Minibinder edits against an AlwI family restriction endonuclease

Target sequence, from the AlwI family type II restriction endonuclease of Streptococcus alactolyticus: MPISTAGGGKSDIIGDYGKFNIGIEVTLSTGQKQFEMEGEPVSRHIGEMQVEKPTFGIFIADSLNETVINHFYTLSHQKSKIYNGTVDIIPMDTRTFIEFFKQATCKNIEPEELYSIHEHSILVSKQMLIEDKTEEDWHNSVIQKVFEIVG

Starting binder, 65 residues: MSEKEERKELAKELVDVVKGMLEVLRERAAAGPSPSPAGAAFDELVAEALIDRLEDILRRLRRRR

This is the structural model for those sequences.
Amino acid sequence: MPISTAGGGKSDIIGDYGKFNIGIEVTLSTGQKQFEMEGEPVSRHIGEMQVEKPTFGIFIADSLNETVINHFYTLSHQKSKIYNGTVDIIPMDTRTFIEFFKQATCKNIEPEELYSIHEHSILVSKQMLIEDKTEEDWHNSVIQKVFEIVG
Amino acid sequence: MSEKEERKELAKELVDVVKGMLEVLRERAAAGPSPSPAGAAFDELVAEALIDRLEDILRRLRRRR
Repeated sequence: MPISTAGGGKSDIIGDYGKFNIGIEVTLSTGQKQFEMEGEPVSRHIGEMQVEKPTFGIFIADSLNETVINHFYTLSHQKSKIYNGTVDIIPMDTRTFIEFFKQATCKNIEPEELYSIHEHSILVSKQMLIEDKTEEDWHNSVIQKVFEIVG
Repeated sequence: MSEKEERKELAKELVDVVKGMLEVLRERAAAGPSPSPAGAAFDELVAEALIDRLEDILRRLRRRR
């Protein structure tokens, strides 16, 4: 049986919420390899999925590389003709994801509330660009929204 | 087992746990209103087990050199 090469952009973790999907990439990569082997490929995978059905991503790493965060920030406010819109991938370190999961299981979160994280991400990304803010400002705002939803 | 093979196995375990965590979140979203106090306690125990497994994977990874 042929062995497929597991690229960093191929996500086996897809949650179908009916009107949208969430794709998750989780990686052990660190440093610059995190962008080259995982960050850019996952962007392509999420982009391909969103052509067929609204989709956003979550990128989980034990330590987030700044280049990956900047890449996702840039994608979240740059429209792609190939992907029919902006590509939105929310970076989370493992501590943040664990805390999110813990709080999320203590509460009933509707799919629309999860989708509102994506809506917030896109809105704030454009605002931060206009205000000449940084990828860190965008990331902090998105994570704050995540914990407002579960809090 | 070589270091590369060990990291591949840990990466696979990590994917499996995160997939399980997402499935739990998706099932809760489909289930509707907050569960009873007993149901909430059970859900917390399930979540703790997944978190413990994830933390164990990360701890094993961080100890490798």

The site was largely hydrophobic. On one side lay the target's strand residues I13, I24 and V26, with Y17 and L28 in adjoining loops. On the other ran a target helix carrying T94, F97, I98, F101 and T105. Helix 1 of the binder touched both sides, while helix 2 lay mainly against the target helix.

All structures and outcomes here were predicted by computer, and none was measured. Each mutant was made from the incumbent, meaning the best design up to that point, and compared with it. Edits always refer to binder residues.

Mutant 1. In the L14V and L25R mutant, the binder's predicted hold on the target was far weaker. Binder L14 had rested on target V26 and L28, and binder L25 on target F101 and A104. The mutant could not be placed reliably, so there were no new contacts to inspect. Valine shortened one hydrophobic side chain and arginine brought a charge to a nonpolar patch, and either could have been responsible. The starting design remained the incumbent.

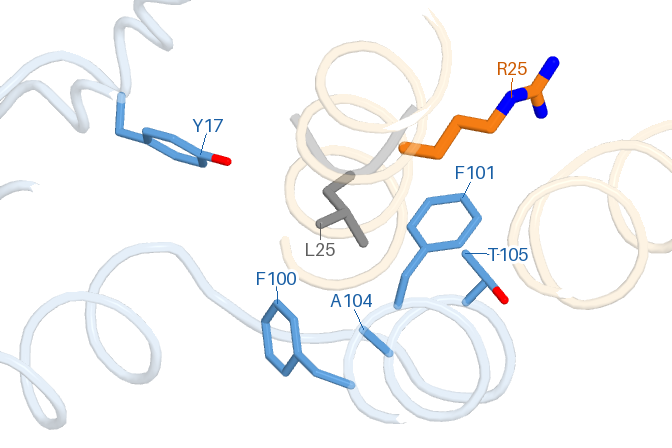
L25R overlaid on the starting pose near target F100, F101 and A104, with the old side chain gray, the new one orange and target residues blue. Here and below, any dashes link polar atoms that lie close in one sampled model; the text goes by what most predictions agree on, which may be fewer bonds.

Mutant 2. Summed up in a word, the prediction for R26W, I51W and L54W was worse, and by a wide margin. Binder W26 kept the arginine's contacts with target G15 and Y17, adding target M1 and a hydrogen bond to Y17. On helix 2, W51 extended to target I98, and W54 to target T94 and F97. However, binder V18 lost target I24, and binder L22 lost target I14 and G15. The bulky rings may have levered helix 1 away from the strands. The edits were dropped.

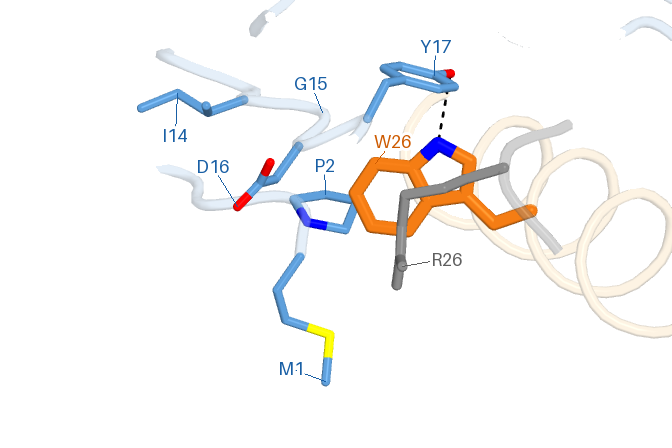
R26W beside target M1, G15, D16 and Y17.

Mutant 3. Built from the incumbent, the V18I, L22M and L25W mutant was predicted to be the weaker binder. Binder I18 kept the valine's partners and reached target I60, while binder W25 added target F100. Binder M22 stayed on target I24 but exchanged target I13, I14 and G15 for Y17. Since all three positions stayed hydrophobic, the trouble probably lay in size or shape, though no single edit could be blamed. The incumbent stood.

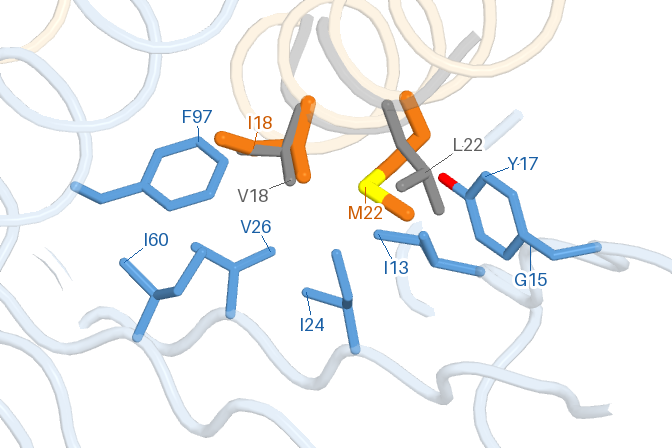
V18I and L22M among target I13, Y17, I24, V26, I60 and F97.

Mutant 4. The A11N, V18E and L54M mutant's modelled grip on the target was far looser than before. No dependable binding arrangement emerged. In the incumbent, binder A11 had touched target L28, binder L54 had touched target I98, and binder V18 had sat among target I13, I24, V26 and F97. Burying a carboxylate in that oily cluster would be costly, which made V18E the likeliest cause, although it was not tested alone. None of the edits was kept.

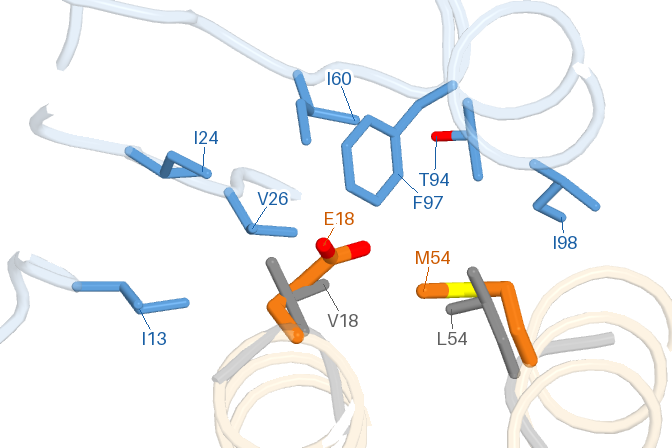
V18E and L54M with target I13, I24, V26, F97 and I98.

Mutant 5. In the presence of E13A and E44Q, predicted binding to the target appeared enhanced. Neither position made lasting contact with the target, before or after. Elsewhere, binder P33 settled against target N108, while binder R7 lost its hydrogen bond to the backbone of target L28 and binder A11 eased off the same residue. These contacts did not clearly explain the gain. Removing two negative charges, or the helix-favoring character of alanine, may have helped indirectly. This mutant became the incumbent.

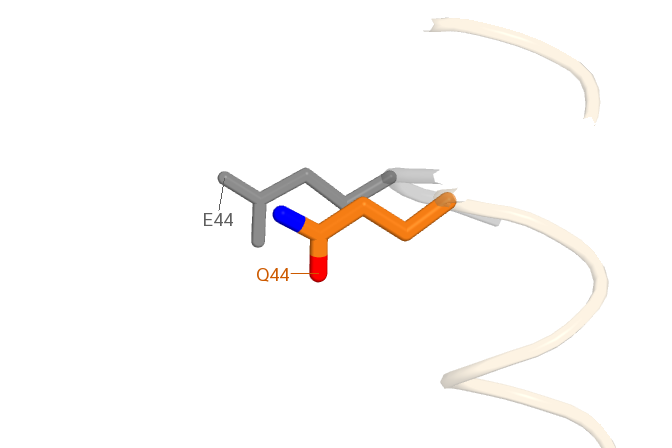
E44Q on the binder, with no target residue near enough to be drawn.

Mutant 6. Adding I51L and L61I to the binder was expected to make binding little different. Binder residue 51 still lay against target F101 and K102, and binder residue 61 against target L28. Each edit exchanged a side chain for its isomer, preserving volume and hydrophobicity, so these positions seemed indifferent to where the chain branched. A few contacts shifted elsewhere to no net benefit, and the incumbent was retained.

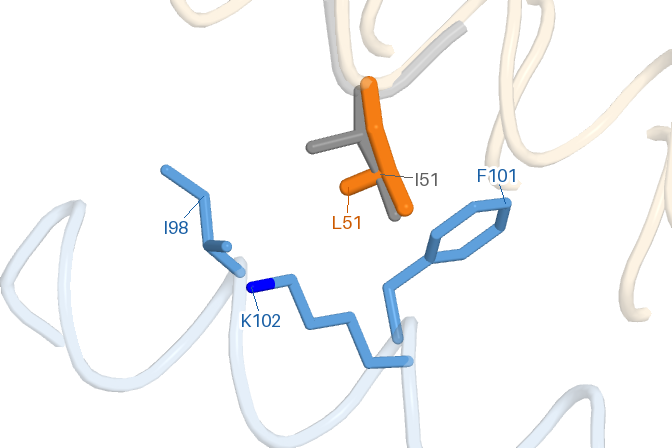
I51L next to target I98, F101 and K102.

Mutant 7. In the K19R and A29S mutant, the binder's computed hold on the target was stronger. Binder R19 kept the lysine's contact with target I13 and formed a hydrogen bond to the backbone of target D12. Binder S29 stayed on target P111, touched target Y17 and hydrogen-bonded to the backbone of target I109. Binder L25 also picked up target F100. Loops often leave backbone groups free to pair, which may be why these side chains suited the rim of the site. Their separate shares were unknown, and both edits were carried forward.

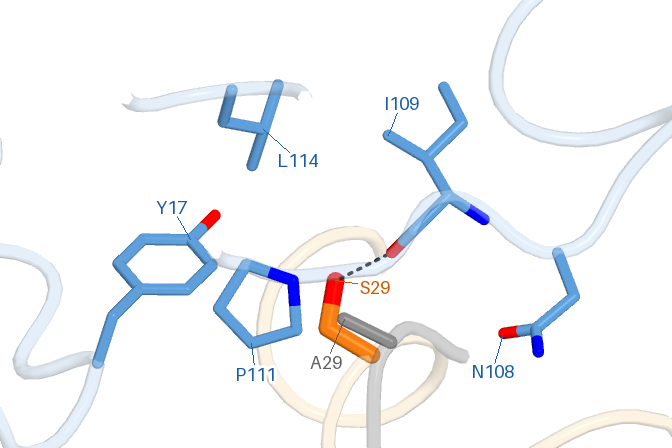
A29S with target Y17, N108, I109 and P111.

Mutant 8. In brief, the forecast for A11V and A47L was much worse. Binder residue 11 only grazed target L28 as either alanine or valine. Binder L47 met target F101 and T105, just as the alanine had, but binder V18 lost target I24. If a methyl group already filled the space at position 47, leucine could have wedged the binder away from the target helix. That was only an inference, since the edited positions kept their partners. Both edits were discarded.

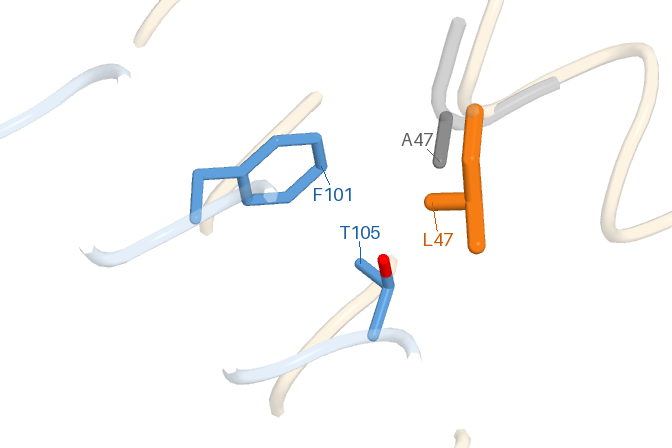
A47L facing target F101 and T105.

Mutant 9. The R7F and M21L mutant, made from the incumbent, was modelled as much the weaker binder. Binder F7 leaned on target L28, which the arginine had only brushed. Binder M21 had spanned target F97 and F101, whereas leucine reached only F101. Binder V18 also lost target I24, and binder L22 lost target I14 and G15. Gains on helix 2, including a salt bridge from binder E55 to target K102, did not compensate. Methionine's long, flexible chain plausibly fitted the aromatic pair better, though R7F could not be cleared. The incumbent stayed.

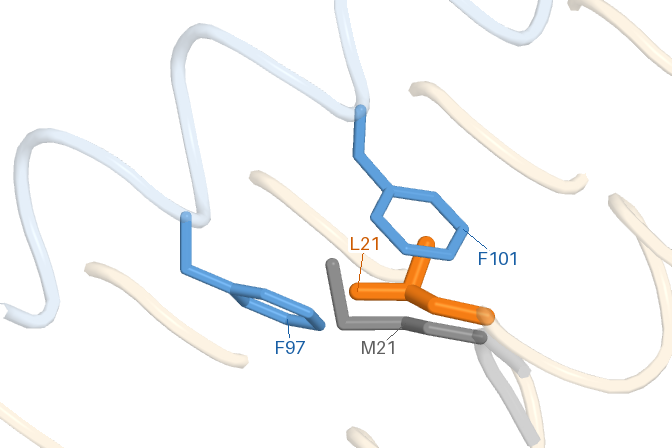
M21L alongside target F97 and F101.

Mutant 10. The R28K and L58I mutant's predicted grip was hardly tighter or looser than before. Binder K28 still rested on target T105 but lacked the arginine's hydrogen bond to its backbone, which suggested that the bond contributed little. On helix 2, isoleucine took over the leucine's contact with target T94. Neither edit was adopted.

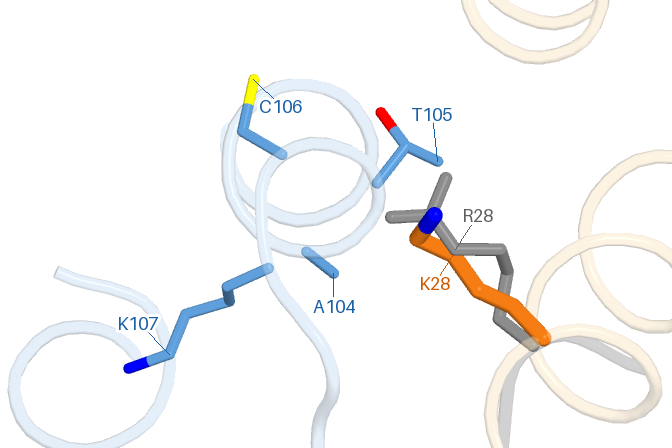
R28K near target A104, T105, C106 and K107.

Mutant 11. With V15H, R28Q and A30L present, computed binding appeared enhanced. Binder H15 kept the valine's contact with target I13 and also lay against target S11, hydrogen-bonding to its backbone. Binder L30 reached target Y17 from a position that had made no stable contact. Binder Q28 stayed on target T105 without the backbone hydrogen bond, and binder R26 gained one to the backbone of target D16. The benefit may have come from extending the interface at both ends of the hydrophobic patch, but no edit was isolated. All three passed into the new incumbent.

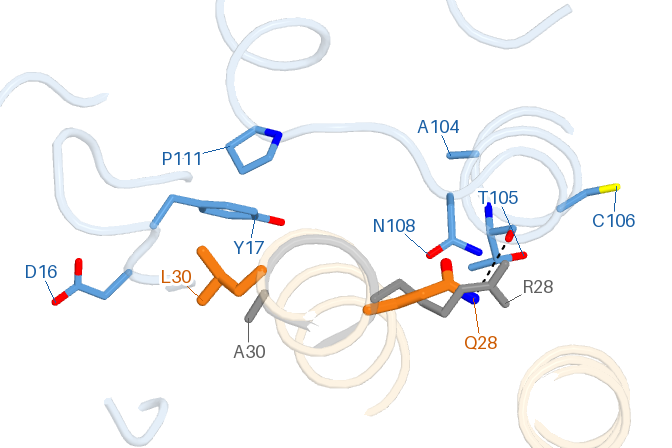
R28Q and A30L with target D16, Y17, T105 and N108.

Mutant 12. Adding L22F, R26E and I51V was predicted to leave binding about the same. Binder F22 kept target I24 but turned from target I13, I14 and G15 toward target I58, I60 and F97, apparently trading one hydrophobic seat for another. Despite the charge reversal, binder E26 still touched target G15 and Y17 and hydrogen-bonded to the backbone of target D16. The shorter binder V51 lost target I98. Gains and losses may have cancelled, and the incumbent was unchanged.

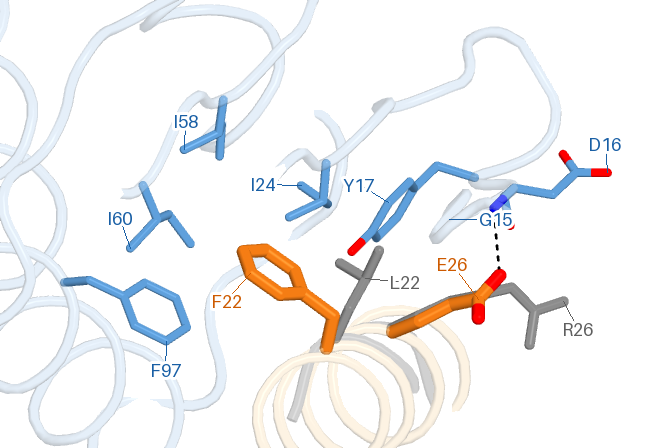
L22F and R26E amid target G15, D16, Y17, I24, I60 and F97.

Mutant 13. In the R19Y, M21Q and Q28M mutant, the binder's modelled hold was far weaker. Each edited position kept its partners: binder Y19 on target I13, binder Q21 on target F97 and F101, and binder M28 on target T105. Contacts alone therefore did not account for the drop. Chemistry pointed to M21Q, because glutamine has roughly methionine's reach but would put a polar amide against the aromatic rings, away from water. The edits were not kept.

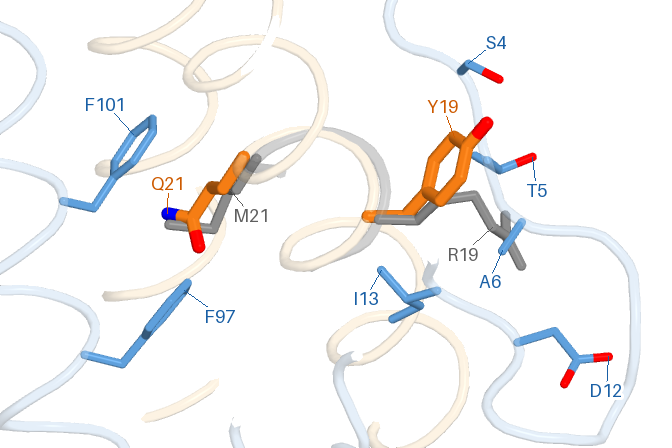
R19Y and M21Q with target D12, I13, F97 and F101.

Mutant 14. In a word, the predicted effect of I51V and D56E was neutral. Binder V51 again gave up target I98 while holding target F101 and K102, and binder residue 56 had no regular target partner as either acid. Together with mutants 6 and 12, this suggested that position 51 accepted a range of modest aliphatic side chains. The incumbent remained in place.

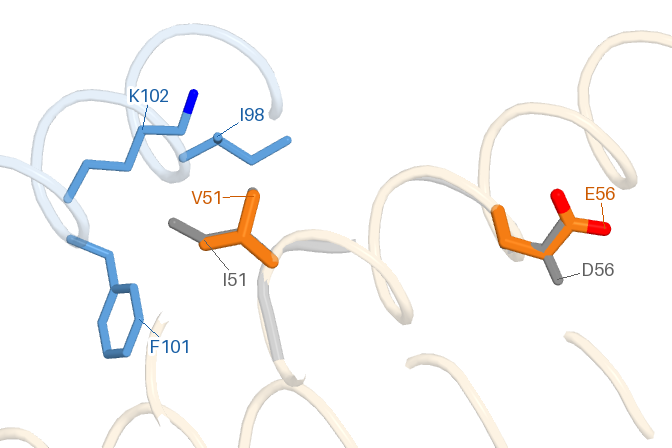
I51V and D56E, shown with target I98, F101 and K102.

Mutant 15. Derived from the incumbent, the R19M and L54I mutant was computed to be neither clearly stronger nor weaker. Binder M19 covered target I13 as the arginine had, and binder I54 replaced leucine against target I98. In this incumbent, binder R19 no longer showed its hydrogen bond to target D12, so its hydrocarbon stem may have been the useful part, which methionine could mimic. Neither edit went forward.

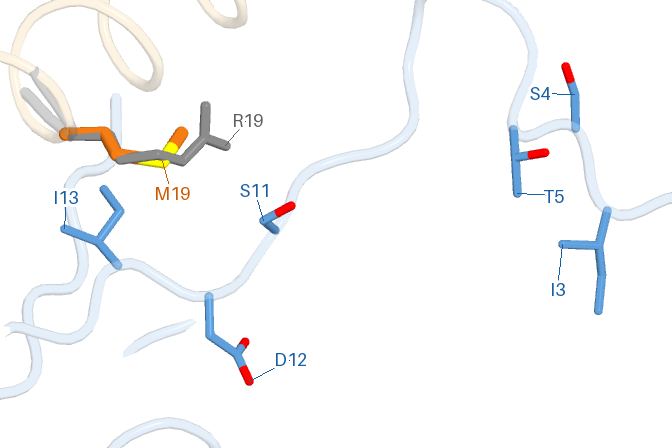
R19M beside target S11, D12 and I13.

Mutant 16. The L25A and E55D mutant's expected grip on the target was looser than before. Binder L25 had nestled against target F100, F101 and A104, whereas alanine reached only F101. Binder residue 55 merely skimmed target I98 in both forms, and binder S29 shifted from target P111 to Y17. An underfilled hydrophobic patch at position 25 was the most natural reading, although aspartate's poor helix propensity could have contributed. The incumbent was kept.

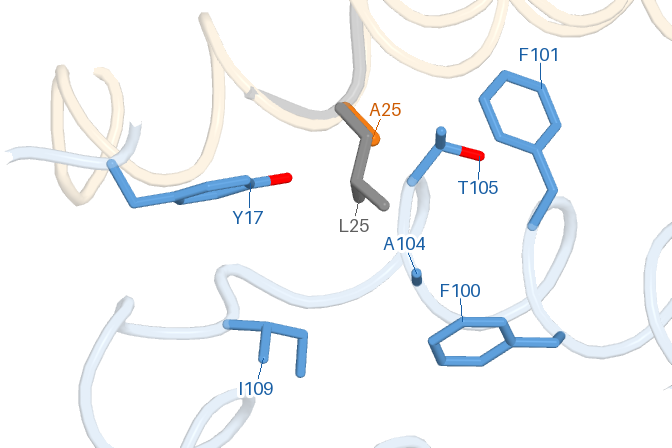
L25A opposite target F100, F101, A104 and T105.

Mutant 17. In the presence of R19Y and V24T, predicted binding appeared essentially unaffected. Binder Y19 lay on target I13, and binder T24, like the similarly shaped valine, made only glancing contact with target F101. The tolerance of tyrosine here suggested that mutant 13 had suffered from M21Q or Q28M rather than R19Y. These edits were also left out.

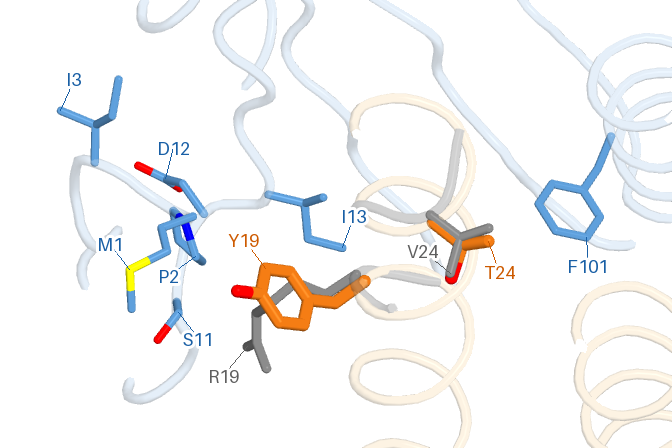
R19Y and V24T with target D12, I13 and F101.

The best design overall was mutant 11, which carried E13A, V15H, K19R, R28Q, A29S, A30L and E44Q. It was predicted to bind far better than the starting design, and its interface was modelled with confidence.

Final binder sequence: MSEKEERKELAKALHDVVRGMLEVLREQSLAGPSPSPAGAAFDQLVAEALIDRLEDILRRLRRRR

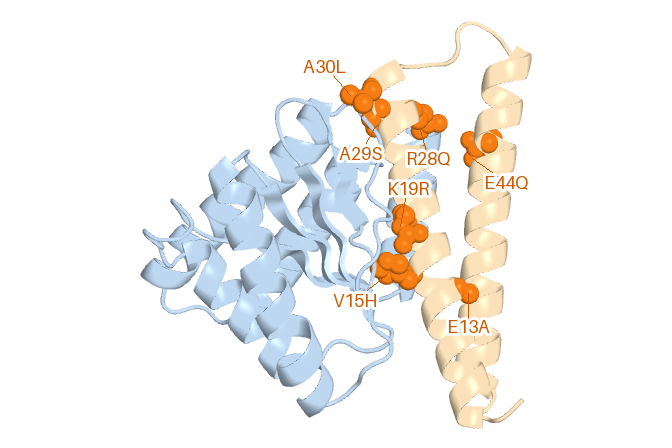
The whole final complex, with the target pale blue, the binder pale orange and side chains that differ from the start as orange spheres.

The predictions favored a closely fitted hydrophobic stripe along binder helix 1. Binder L14 covered target V26 and L28, and the compact binder V18 sat between the target strands and F97. The flexible binder M21 bridged target F97 and F101, binder L22 lay on the strands, and binder L25 filled the patch at target F100, F101 and A104. None of these five changed in the best design, and only position 22 was altered without a predicted loss, to phenylalanine. Helix 2 supported the stripe with a small alanine at 47 and aliphatic residues at 51, 54, 58 and 61, where conservative swaps were tolerated, while binder R62 formed a salt bridge with target D62.

At the rim, the favored designs had side chains that could hydrogen-bond to the target's loop backbone, such as binder H15 and S29, and a leucine at 30 to cover target Y17. They also carried less negative charge away from the interface. Binder position 19 seemed to need only a long or aromatic side chain over target I13, and position 28 did not require arginine.

The predictions argued against charged or polar residues at binder positions 18, 21 and 25, against shrinking 14 or 25, and against leucine at 21. They also disfavored tryptophan at 25, 51 and 54 and extra bulk at 47. Because edits always came in groups, each of these cautions was an inference. Larger side chains often touched more of the target while predicted binding fell, and several of the largest losses coincided with binder V18 leaving target I24, so the predictions favored keeping the core seated and extending its edges.